# Designing a minibinder against a Lygus hesperus protein, variant by variant

The surface this binder covers is a mostly helical patch with a hydrophobic center and a rim of charged and polar side chains. It belongs to tubulin polymerization-promoting protein family member 2 from Lygus hesperus. All structures and binding effects described here come from computation, with none measured.

The target sequence, possibly a single domain, is: MPENAVISSDLKALYEELYKVYTRYCQLGNHHTTTHLDSRSWKKLVMESGLLGGTYTRNDIDLTFVRVRTRQSNTINFEQFLQALDEVAHRSHNDINQVIYKVCSFYSSYTCDIPLPYSLCIHRSPL

The starting 78-residue binder is: MKPPEDMTEEEMVLDMISMFQKIKETGDEEVKKEWLKRAKIYRKLKNSAYLKFVIRILKSIIKQIMKVYKEERRRANQ

Co-folded model of the target and the binder:
């Protein structure tokens, strides 16, 4: 089985799941949008996904949103949302895949039991 | 390989994945350098949310891969 095909399939699945979460939270703020995530919905996503803790604090939630939004907008698009998750991962000393897993696992906790994609992880034998 | 200007989004994604796999299996710094170079070119040539997602995710994982290989090499030299 081509390993590149497995990696490609895993990336598509991860993208689709994360996009579903993003759009759901967009609609919590405004039922008519799937492309504009507001600050309150971003905060709710962070709180509900369990991303707070350790080095990522409540103050960081609002700062992250401000850093990724454009000056002309009070919402963020999906690309800016990904950038925000990158900043969460950096501040948390986590890999972005761990952050995305938490976001997707909470949203789909009982209906979607998807672990981290194996093909995207390093697996090294213990010494 | 065709010039980047003639590549489709799917071809670019598959190229990034192919090189990612080589990095994952070997920890080769030269392949990592080439990966980063091509990712920069592809992002400029295609305005694709999916391509940008792939590049962002794989770049983060590559960083972790290289840390593991560097630590393994350090311990092997003890």
């Amino acid at each position: 089985m081509p390993e590149n095909a497995v990696i490609s399939s895993d990336l598509k699945a991860l993208y689709e799941e994360l996009y579903k979460v993003y759009t759901r939270y967009c609609q919590l703020g405004n039922h008519h949008t799937t492309t504009h995530l507001d600050s309150r919905s971003w905060k709710k996503l962070v709180m509900e996904s369990g991303l707070l803790g350790g080095t990522y604090t409540r103050n960081d939630i609002d700062l992250t949103f401000v850093r990724v939004r454009t000056r002309q907008s009070n919402t963020i698009n999906f690309e800016q949302f990904l950038q925000a998750l990158d900043e969460v991962a950096h501040r948390s000393h986590n890999d972005i895949n761990q952050v995305i897993y938490k976001v997707c696992s909470f949203y789909s906790s009982y209906t979607c039991d998807i672990p981290l994609p194996y093909s995207l992880c390093i697996h090294r034998s213990p010494l | 390989m065709k010039p980047p200007e003639d590549m489709t989004e799917e071809e670019m994604v598959l190229d990034m994945i192919s090189m990612f796999q080589k990095i994952k299996e070997t920890g080769d710094e030269e392949v990592k350098k080439e990966w980063l170079k091509r990712a920069k070119i592809y992002r400029k040539l295609k305005n694709s949310a999916y391509l940008k997602f792939v590049i962002r995710i794989l770049k983060s994982i590559i960083k972790q891969i290289m840390k593991v290989y560097k630590e393994e090499r350090r311990r092997a030299n003890q």

The binder's first helix lies against target Asn4, Ile7 and Ser8. Its third helix crosses target Leu11, Leu14, Tyr15, Leu82 and Ile96 and forms salt bridges with target Glu79, Asp86 and Arg124. Every replacement is in the binder, and each variant is built on and compared with the best design so far.

## 1. p.Lys52Asn

If p.Lys52Asn is applied, predicted binding stays flat. Binder Lys52 forms a salt bridge with target Glu79, which the shorter, neutral asparagine only grazes. Binder Arg56 now pairs with Glu79, perhaps compensating. The replacement is not kept.

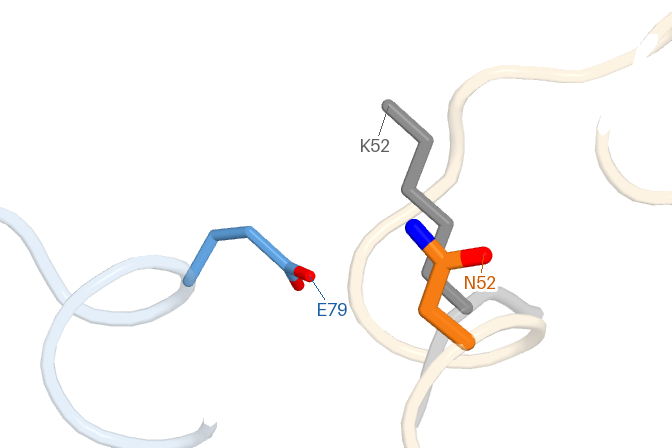
p.Lys52Asn beside target Glu79, with the old side chain gray, the new one orange and the target's residues blue. Only one of the repeated predictions is pictured each time, with dashes for its possible hydrogen bonds; a bond that most other predictions lack is treated as absent in the text.

## 2. p.Phe53Tyr

p.Phe53Tyr is predicted to make no difference to binding. Binder Phe53 nestles among target Leu11, Leu14, Tyr15 and Leu82. Tyrosine loses Leu14 but hydrogen-bonds to the backbone of Leu11 and Tyr15. Those bonds may only repay the cost of burying a hydroxyl. Phe53 stays.

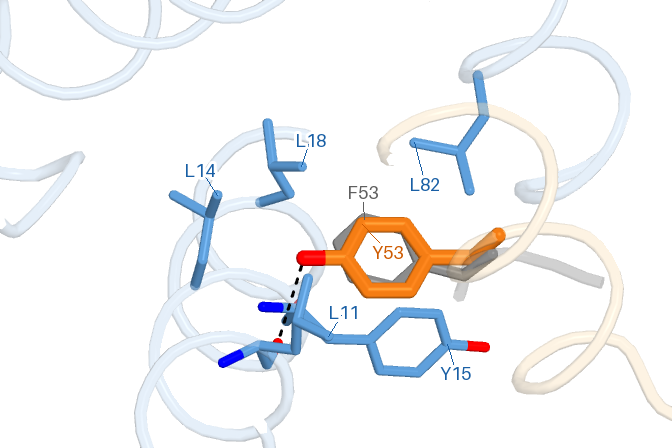
p.Phe53Tyr among target Leu11, Leu14, Tyr15, Leu18 and Leu82.

## 3. p.Lys24Ala + p.Ile65Ala + p.Arg75His

The predicted outcome of p.Lys24Ala + p.Ile65Ala + p.Arg75His is a complex of about unchanged stability. The alanines give up Lys24's hydrogen bond to the backbone of target Ser119 and Ile65's packing against target Ile122. Neither residue at binder position 75 makes steady contact. This target loop seems to contribute little, and the set is dropped.

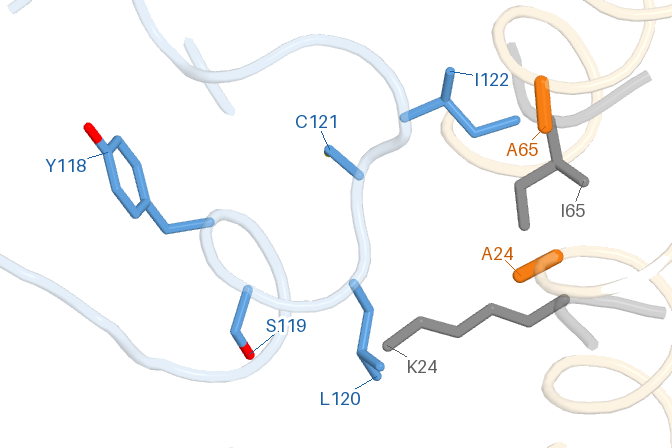
p.Lys24Ala and p.Ile65Ala near target Ser119, Leu120 and Ile122.

## 4. p.Glu10Asp

Binding is modelled for p.Glu10Asp, which neither helps nor hurts. Neither acid, in the binder's first helix, has a lasting contact with the target, so shortening the side chain has little to disturb. Glu10 stays.

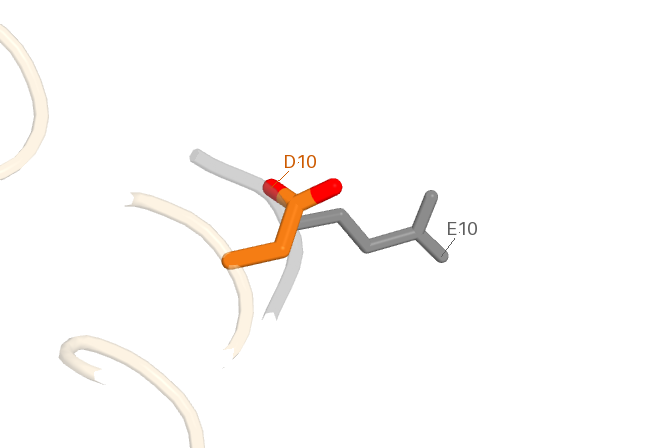
p.Glu10Asp, with no target residue close enough to be drawn.

## 5. p.Glu72Ile

With p.Glu72Ile, binding is expected to hold level. Isoleucine cannot keep Glu72's salt bridge with target Arg124, and binder Tyr69 stops leaning on that arginine too. Exposed ion pairs compete with water and are often worth little, which may apply here. The variant is set aside.

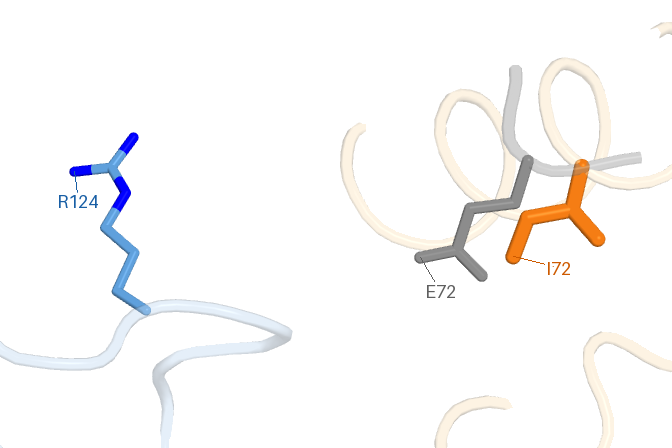
p.Glu72Ile near target Arg124.

## 6. p.Tyr50Leu

p.Tyr50Leu is predicted to improve binding. Leucine, early in the binder's third helix, retains tyrosine's packing against target Lys12 and Tyr15 but loses its hydrogen bond to the Lys12 backbone.

Other contacts shift: binder Leu14, Ala49 and Phe53 gain target Asn4, Tyr15 and Ile100, respectively, while binder Ile17 and Ile57 lose target Leu11. The benefit may come from this resettling, though the contacts give no clear explanation. This becomes the best design so far.

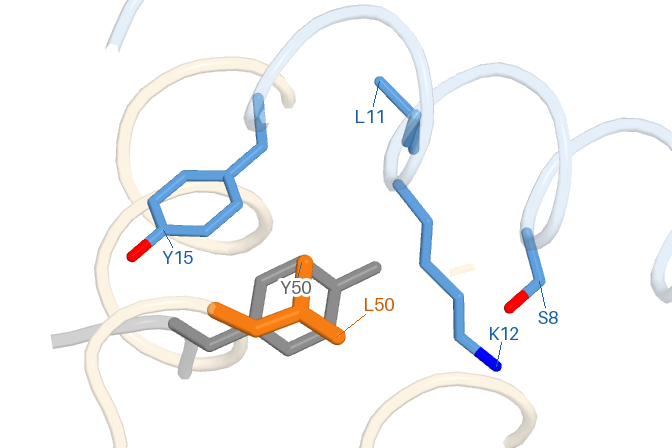
p.Tyr50Leu beside target Ser8, Leu11, Lys12 and Tyr15.

## 7. p.Leu14Gln + p.Gln21Ile + p.Arg56Leu

Computed outcome of p.Leu14Gln + p.Gln21Ile + p.Arg56Leu: a more stable complex. In the binder's first helix, Gln14 exchanges leucine's contact with target Asn4 for a hydrogen bond to target Ser8. Ile21 settles against target Glu3, Asn4 and Ile7, which glutamine only brushed. In the third helix, Leu56 gives up arginine's salt bridge with target Asp86 but still rests against that residue and reaches target Ile96.

Binder Ser18 also gains a hydrogen bond to target Asn4, and binder Glu10 a salt bridge with target Lys12. Matching polar groups to polar partners and hydrocarbon to hydrocarbon plausibly helps, but no single replacement can take the credit. All three are carried forward.

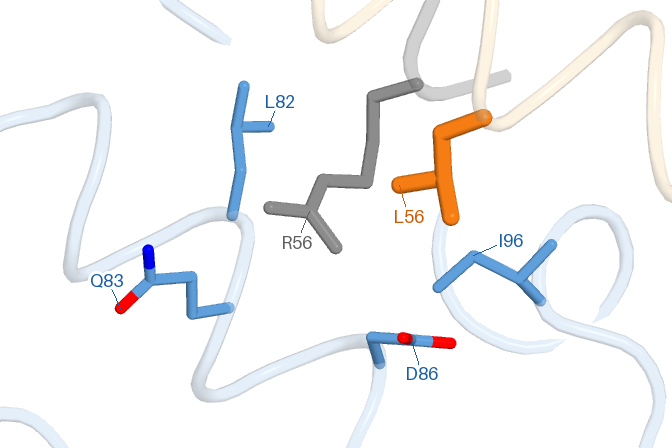
p.Arg56Leu beside target Leu82, Gln83, Asp86 and Ile96.

## 8. p.Lys24Arg

In the model, p.Lys24Arg neither helps nor hurts binding. Binder Lys24 now forms a salt bridge with target Glu3. Arginine preserves it and adds a contact with target Arg124, apparently of little value between like charges. Lys24 stays.

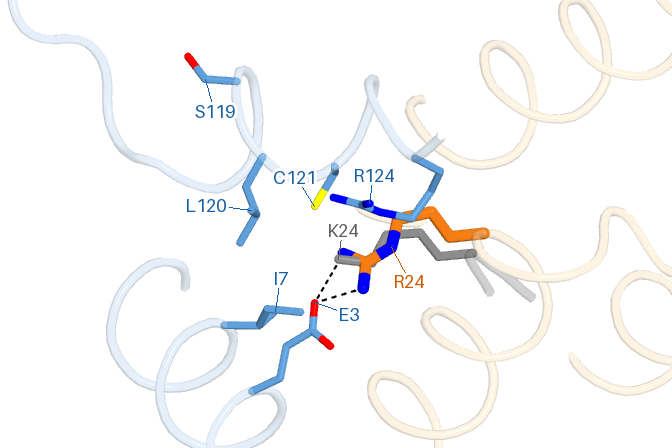
p.Lys24Arg near target Glu3, Ile7 and Arg124.

## 9. p.Glu10Asp + p.Ile57Val + p.Glu72Ser

If p.Glu10Asp + p.Ile57Val + p.Glu72Ser is applied, computed binding stays flat. Binder Asp10 keeps the salt bridge to target Lys12. Val57, like isoleucine, touches target Leu11, and its backbone hydrogen-bonds to target Asn97. Ser72 loses only glancing contacts. Binder Lys52 turns from its bridge with target Glu79 toward target Gln83. These modest exchanges seem to balance, and none is kept.

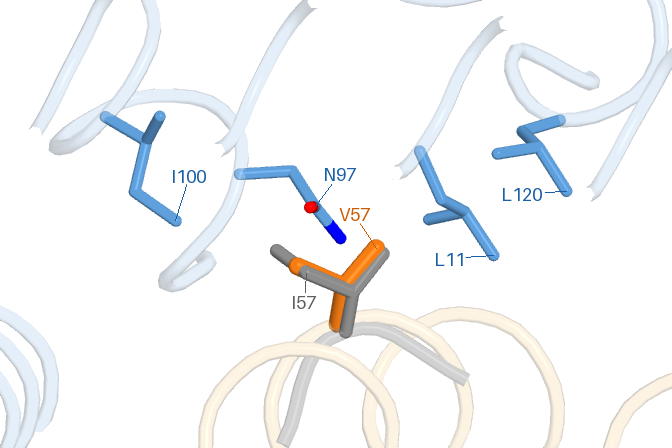
p.Ile57Val among target Leu11, Asn97, Ile100 and Leu120.

## 10. p.Gln14Asn + p.Phe20Leu + p.Ser48Pro

p.Gln14Asn + p.Phe20Leu + p.Ser48Pro is expected to impair binding. The shorter Asn14 loses the hydrogen bond to target Ser8, while Leu20 maintains contact with target Ile7. Pro48, like serine, only skims target Glu79, but it stiffens the loop before the binder's third helix.

That helix loses contacts from Leu50, Lys52 and Val54 to target Lys12, Glu79 and Leu11, respectively. Either the missing hydrogen bond or a shifted helix could be responsible. The set is discarded.

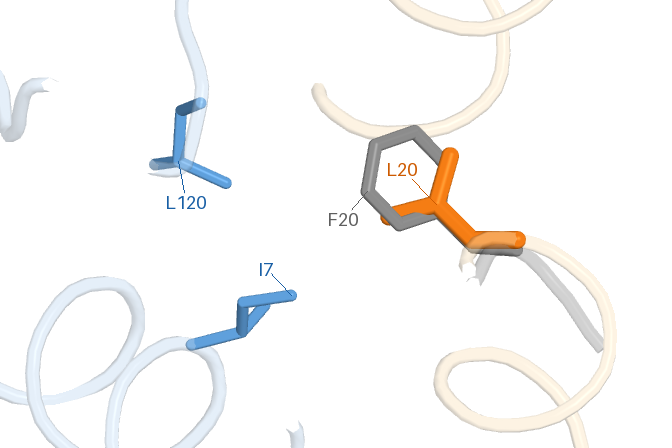
p.Phe20Leu near target Ile7 and Leu120.

## 11. p.Gln14Met + p.Asn47Arg + p.Leu50Arg

Predicted outcome of p.Gln14Met + p.Asn47Arg + p.Leu50Arg: a strongly destabilized complex. The binder cannot be placed reliably, so its new contacts are unknown. Methionine lacks the amide that bonded to target Ser8, Arg47 enlarges a loop residue at the fringe of target Glu79, and Arg50 brings positive charge where leucine touched target Lys12 and Tyr15. Repulsion from Lys12 is one possible cause. Nothing is kept.

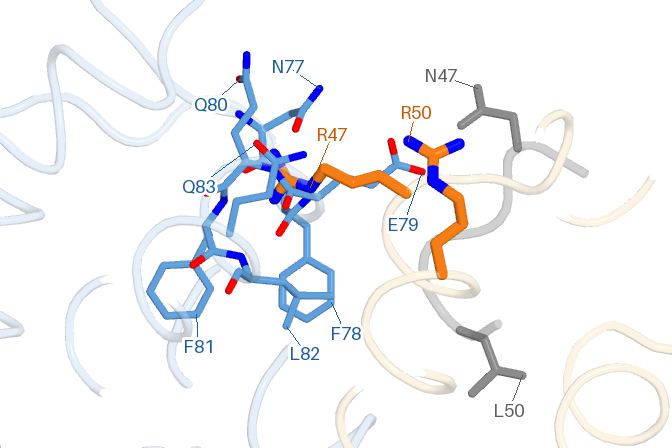
p.Leu50Arg and p.Asn47Arg, laid onto the earlier design's pose, near target Phe78, Glu79 and Leu82.

## 12. p.Tyr69Phe

Modelling finds that p.Tyr69Phe neither helps nor hurts binding. Binder Tyr69 rests against target Arg124 and hydrogen-bonds to it, whereas phenylalanine, lacking the hydroxyl, makes no steady contact. As in variant 5, Arg124 appears dispensable as a partner. Tyr69 stays.

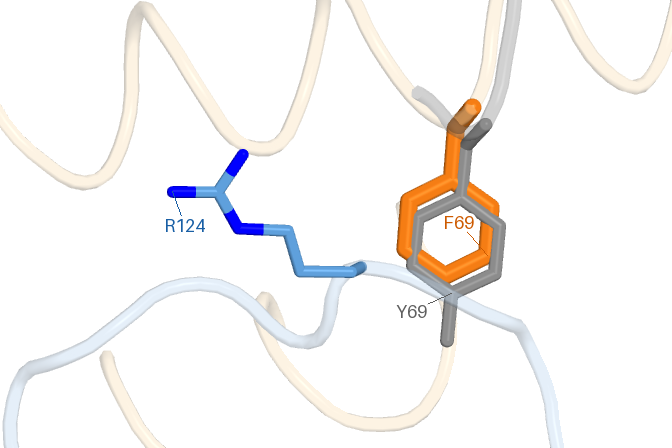
p.Tyr69Phe near target Arg124.

## 13. p.Ile17Leu + p.Lys24Pro + p.Ile57Ser

With p.Ile17Leu + p.Lys24Pro + p.Ile57Ser, predicted binding falls sharply. Leu17 keeps target Ile7 and Ser8 but loses Asn4 and Leu11. Pro24 removes the salt bridge to target Glu3 and may distort the first helix, since proline has no backbone NH. Binder Phe20 and Ile21 both let go of target Ile7.

Ser57 hydrogen-bonds to target Asn97 but abandons target Leu11. Thinner cover over Ile7 and Leu11 is a plausible cause, though the three effects cannot be separated. The variant is dropped.

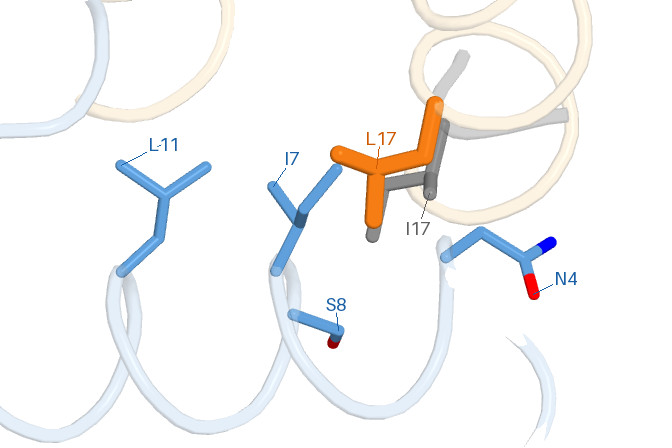
p.Ile17Leu against target Asn4, Ile7, Ser8 and Leu11.

## 14. p.Glu10Asp + p.Lys24Arg + p.Ile57Met

p.Glu10Asp + p.Lys24Arg + p.Ile57Met leaves predicted binding much as it is. Binder Asp10 and Arg24 preserve the salt bridges to target Lys12 and Glu3, and Met57 touches target Leu11 and Asn97 as isoleucine does. Each replacement retains its chemical character, which may explain the tie. None is adopted.

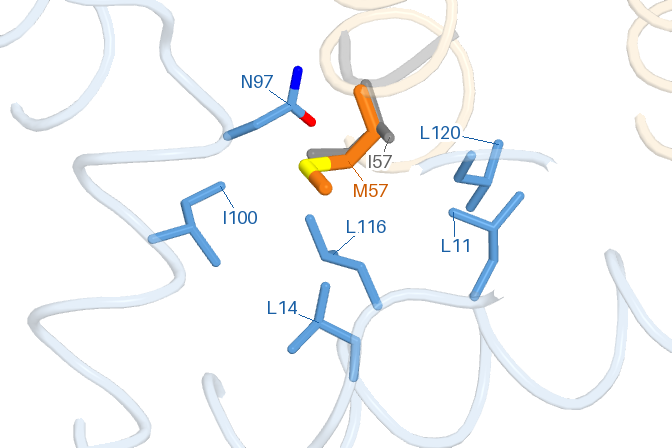
p.Ile57Met among target Leu11, Leu14, Asn97 and Ile100.

## 15. p.Leu50Tyr + p.Ile57Val + p.Ser60Gly

The modelled outcome of p.Leu50Tyr + p.Ile57Val + p.Ser60Gly is a stabilized complex. Tyr50 regains its hydrogen bond to the backbone of target Lys12, still lying against Lys12 and Tyr15. Val57 holds target Leu11 and bonds through its backbone to target Asn97. Gly60 surrenders serine's hydrogen bonds to target Asp95 and Asn97, and binder Glu10 loses its salt bridge.

Leucine beat tyrosine in variant 6, and Val57 was part of a tie in variant 9, so context seems to matter. Smaller residues at 57 and 60 might let the helix sit more comfortably, but no variant isolates that effect. All three enter the best design so far.

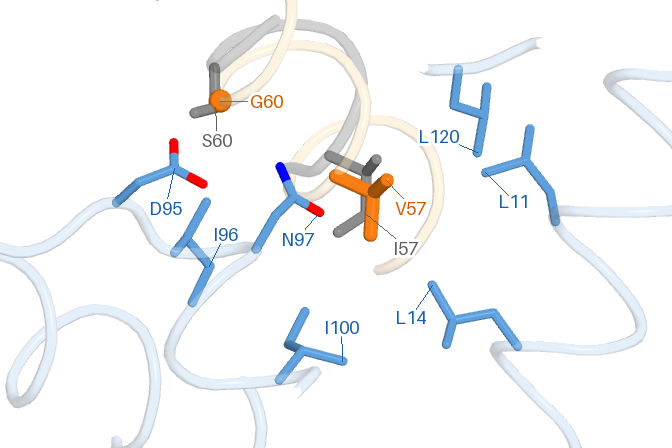
p.Ile57Val and p.Ser60Gly near target Leu11, Asp95, Ile96 and Asn97.

## 16. p.Ile17Arg

Binding is computed for p.Ile17Arg, which hurts it. Arginine keeps target Asn4 and Ser8 and hydrogen-bonds to the Asn4 backbone, but loses isoleucine's grip on target Ile7 and Leu11. Binder Ser18 and Tyr50 also lose their hydrogen bonds. Leu17 likewise lost Leu11 in variant 13, suggesting that isoleucine's shape matters along with its hydrophobicity. Ile17 stays.

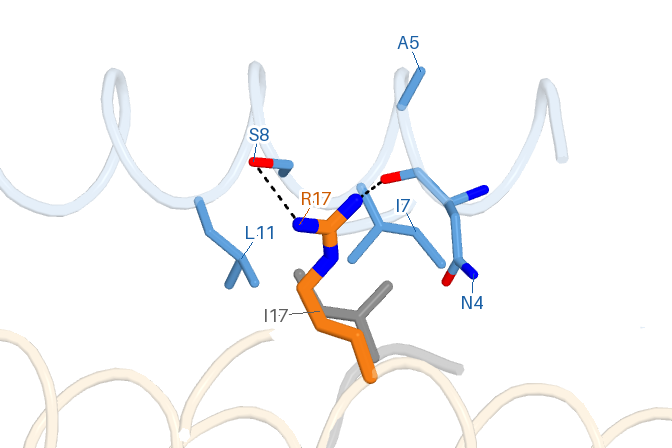
p.Ile17Arg against target Asn4, Ile7, Ser8 and Leu11.

## 17. p.Gln14Thr + p.Asn47Tyr + p.Ala49Asn

If p.Gln14Thr + p.Asn47Tyr + p.Ala49Asn is applied, binding is expected to drop steeply. No trustworthy bound structure emerges, so explanations are tentative. Threonine may be too short for Gln14's hydrogen bond, now made to target Asn4. Tyr47 and Asn49 add bulk near target Glu79, which binder Asn47 only grazed but Ala49 fitted against and bonded to through its backbone. The set is discarded.

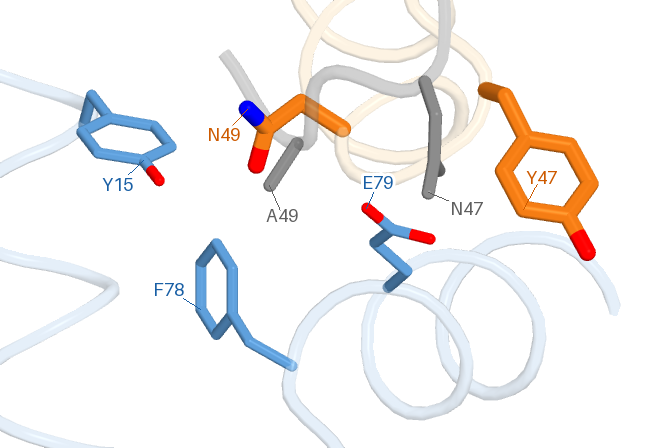
p.Ala49Asn and p.Asn47Tyr, laid onto the earlier design's pose, near target Tyr15, Phe78 and Glu79.

## What this target asks of a binder

The best design overall is variant 15, with a confidently modelled interface and far better predicted binding than the start. Its net change is p.Leu14Gln + p.Gln21Ile + p.Arg56Leu + p.Ile57Val + p.Ser60Gly.

Its sequence is: MKPPEDMTEEEMVQDMISMFIKIKETGDEEVKKEWLKRAKIYRKLKNSAYLKFVILVLKGIIKQIMKVYKEERRRANQ

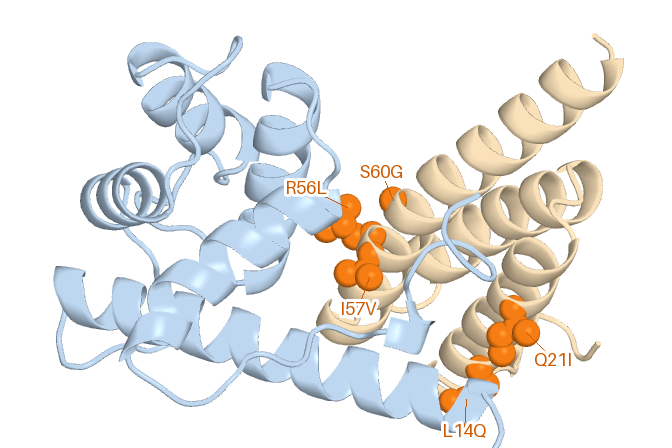
The whole final complex, with the target pale blue, the binder pale orange and side chains that differ from the start as orange spheres.

The predictions favor continuous hydrophobic cover over target Ile7 and Leu11, supplied by binder Ile17, Phe20, Ile21, Val54, Val57 and Leu58. An aromatic ring at binder position 53 suits the pocket around target Tyr15 and Leu82, and binder Leu56 extends the cover to target Ile96. Binder position 50 takes tyrosine or leucine, depending on context.

At the polar edge, the predictions favor binder Gln14 and Ser18 hydrogen-bonding to target Asn4. Every variant replacing Gln14 fares worse, though always alongside other replacements. Rim contacts from binder positions 24, 52, 65, 69 and 72 can be lost at little predicted cost.

The clearest thing to avoid is arginine in place of binder Ile17. With less certainty, since they appear only in combinations, the predictions also argue against proline at binder positions 24 or 48, serine at 57, arginine at 50, and added bulk at 47 and 49.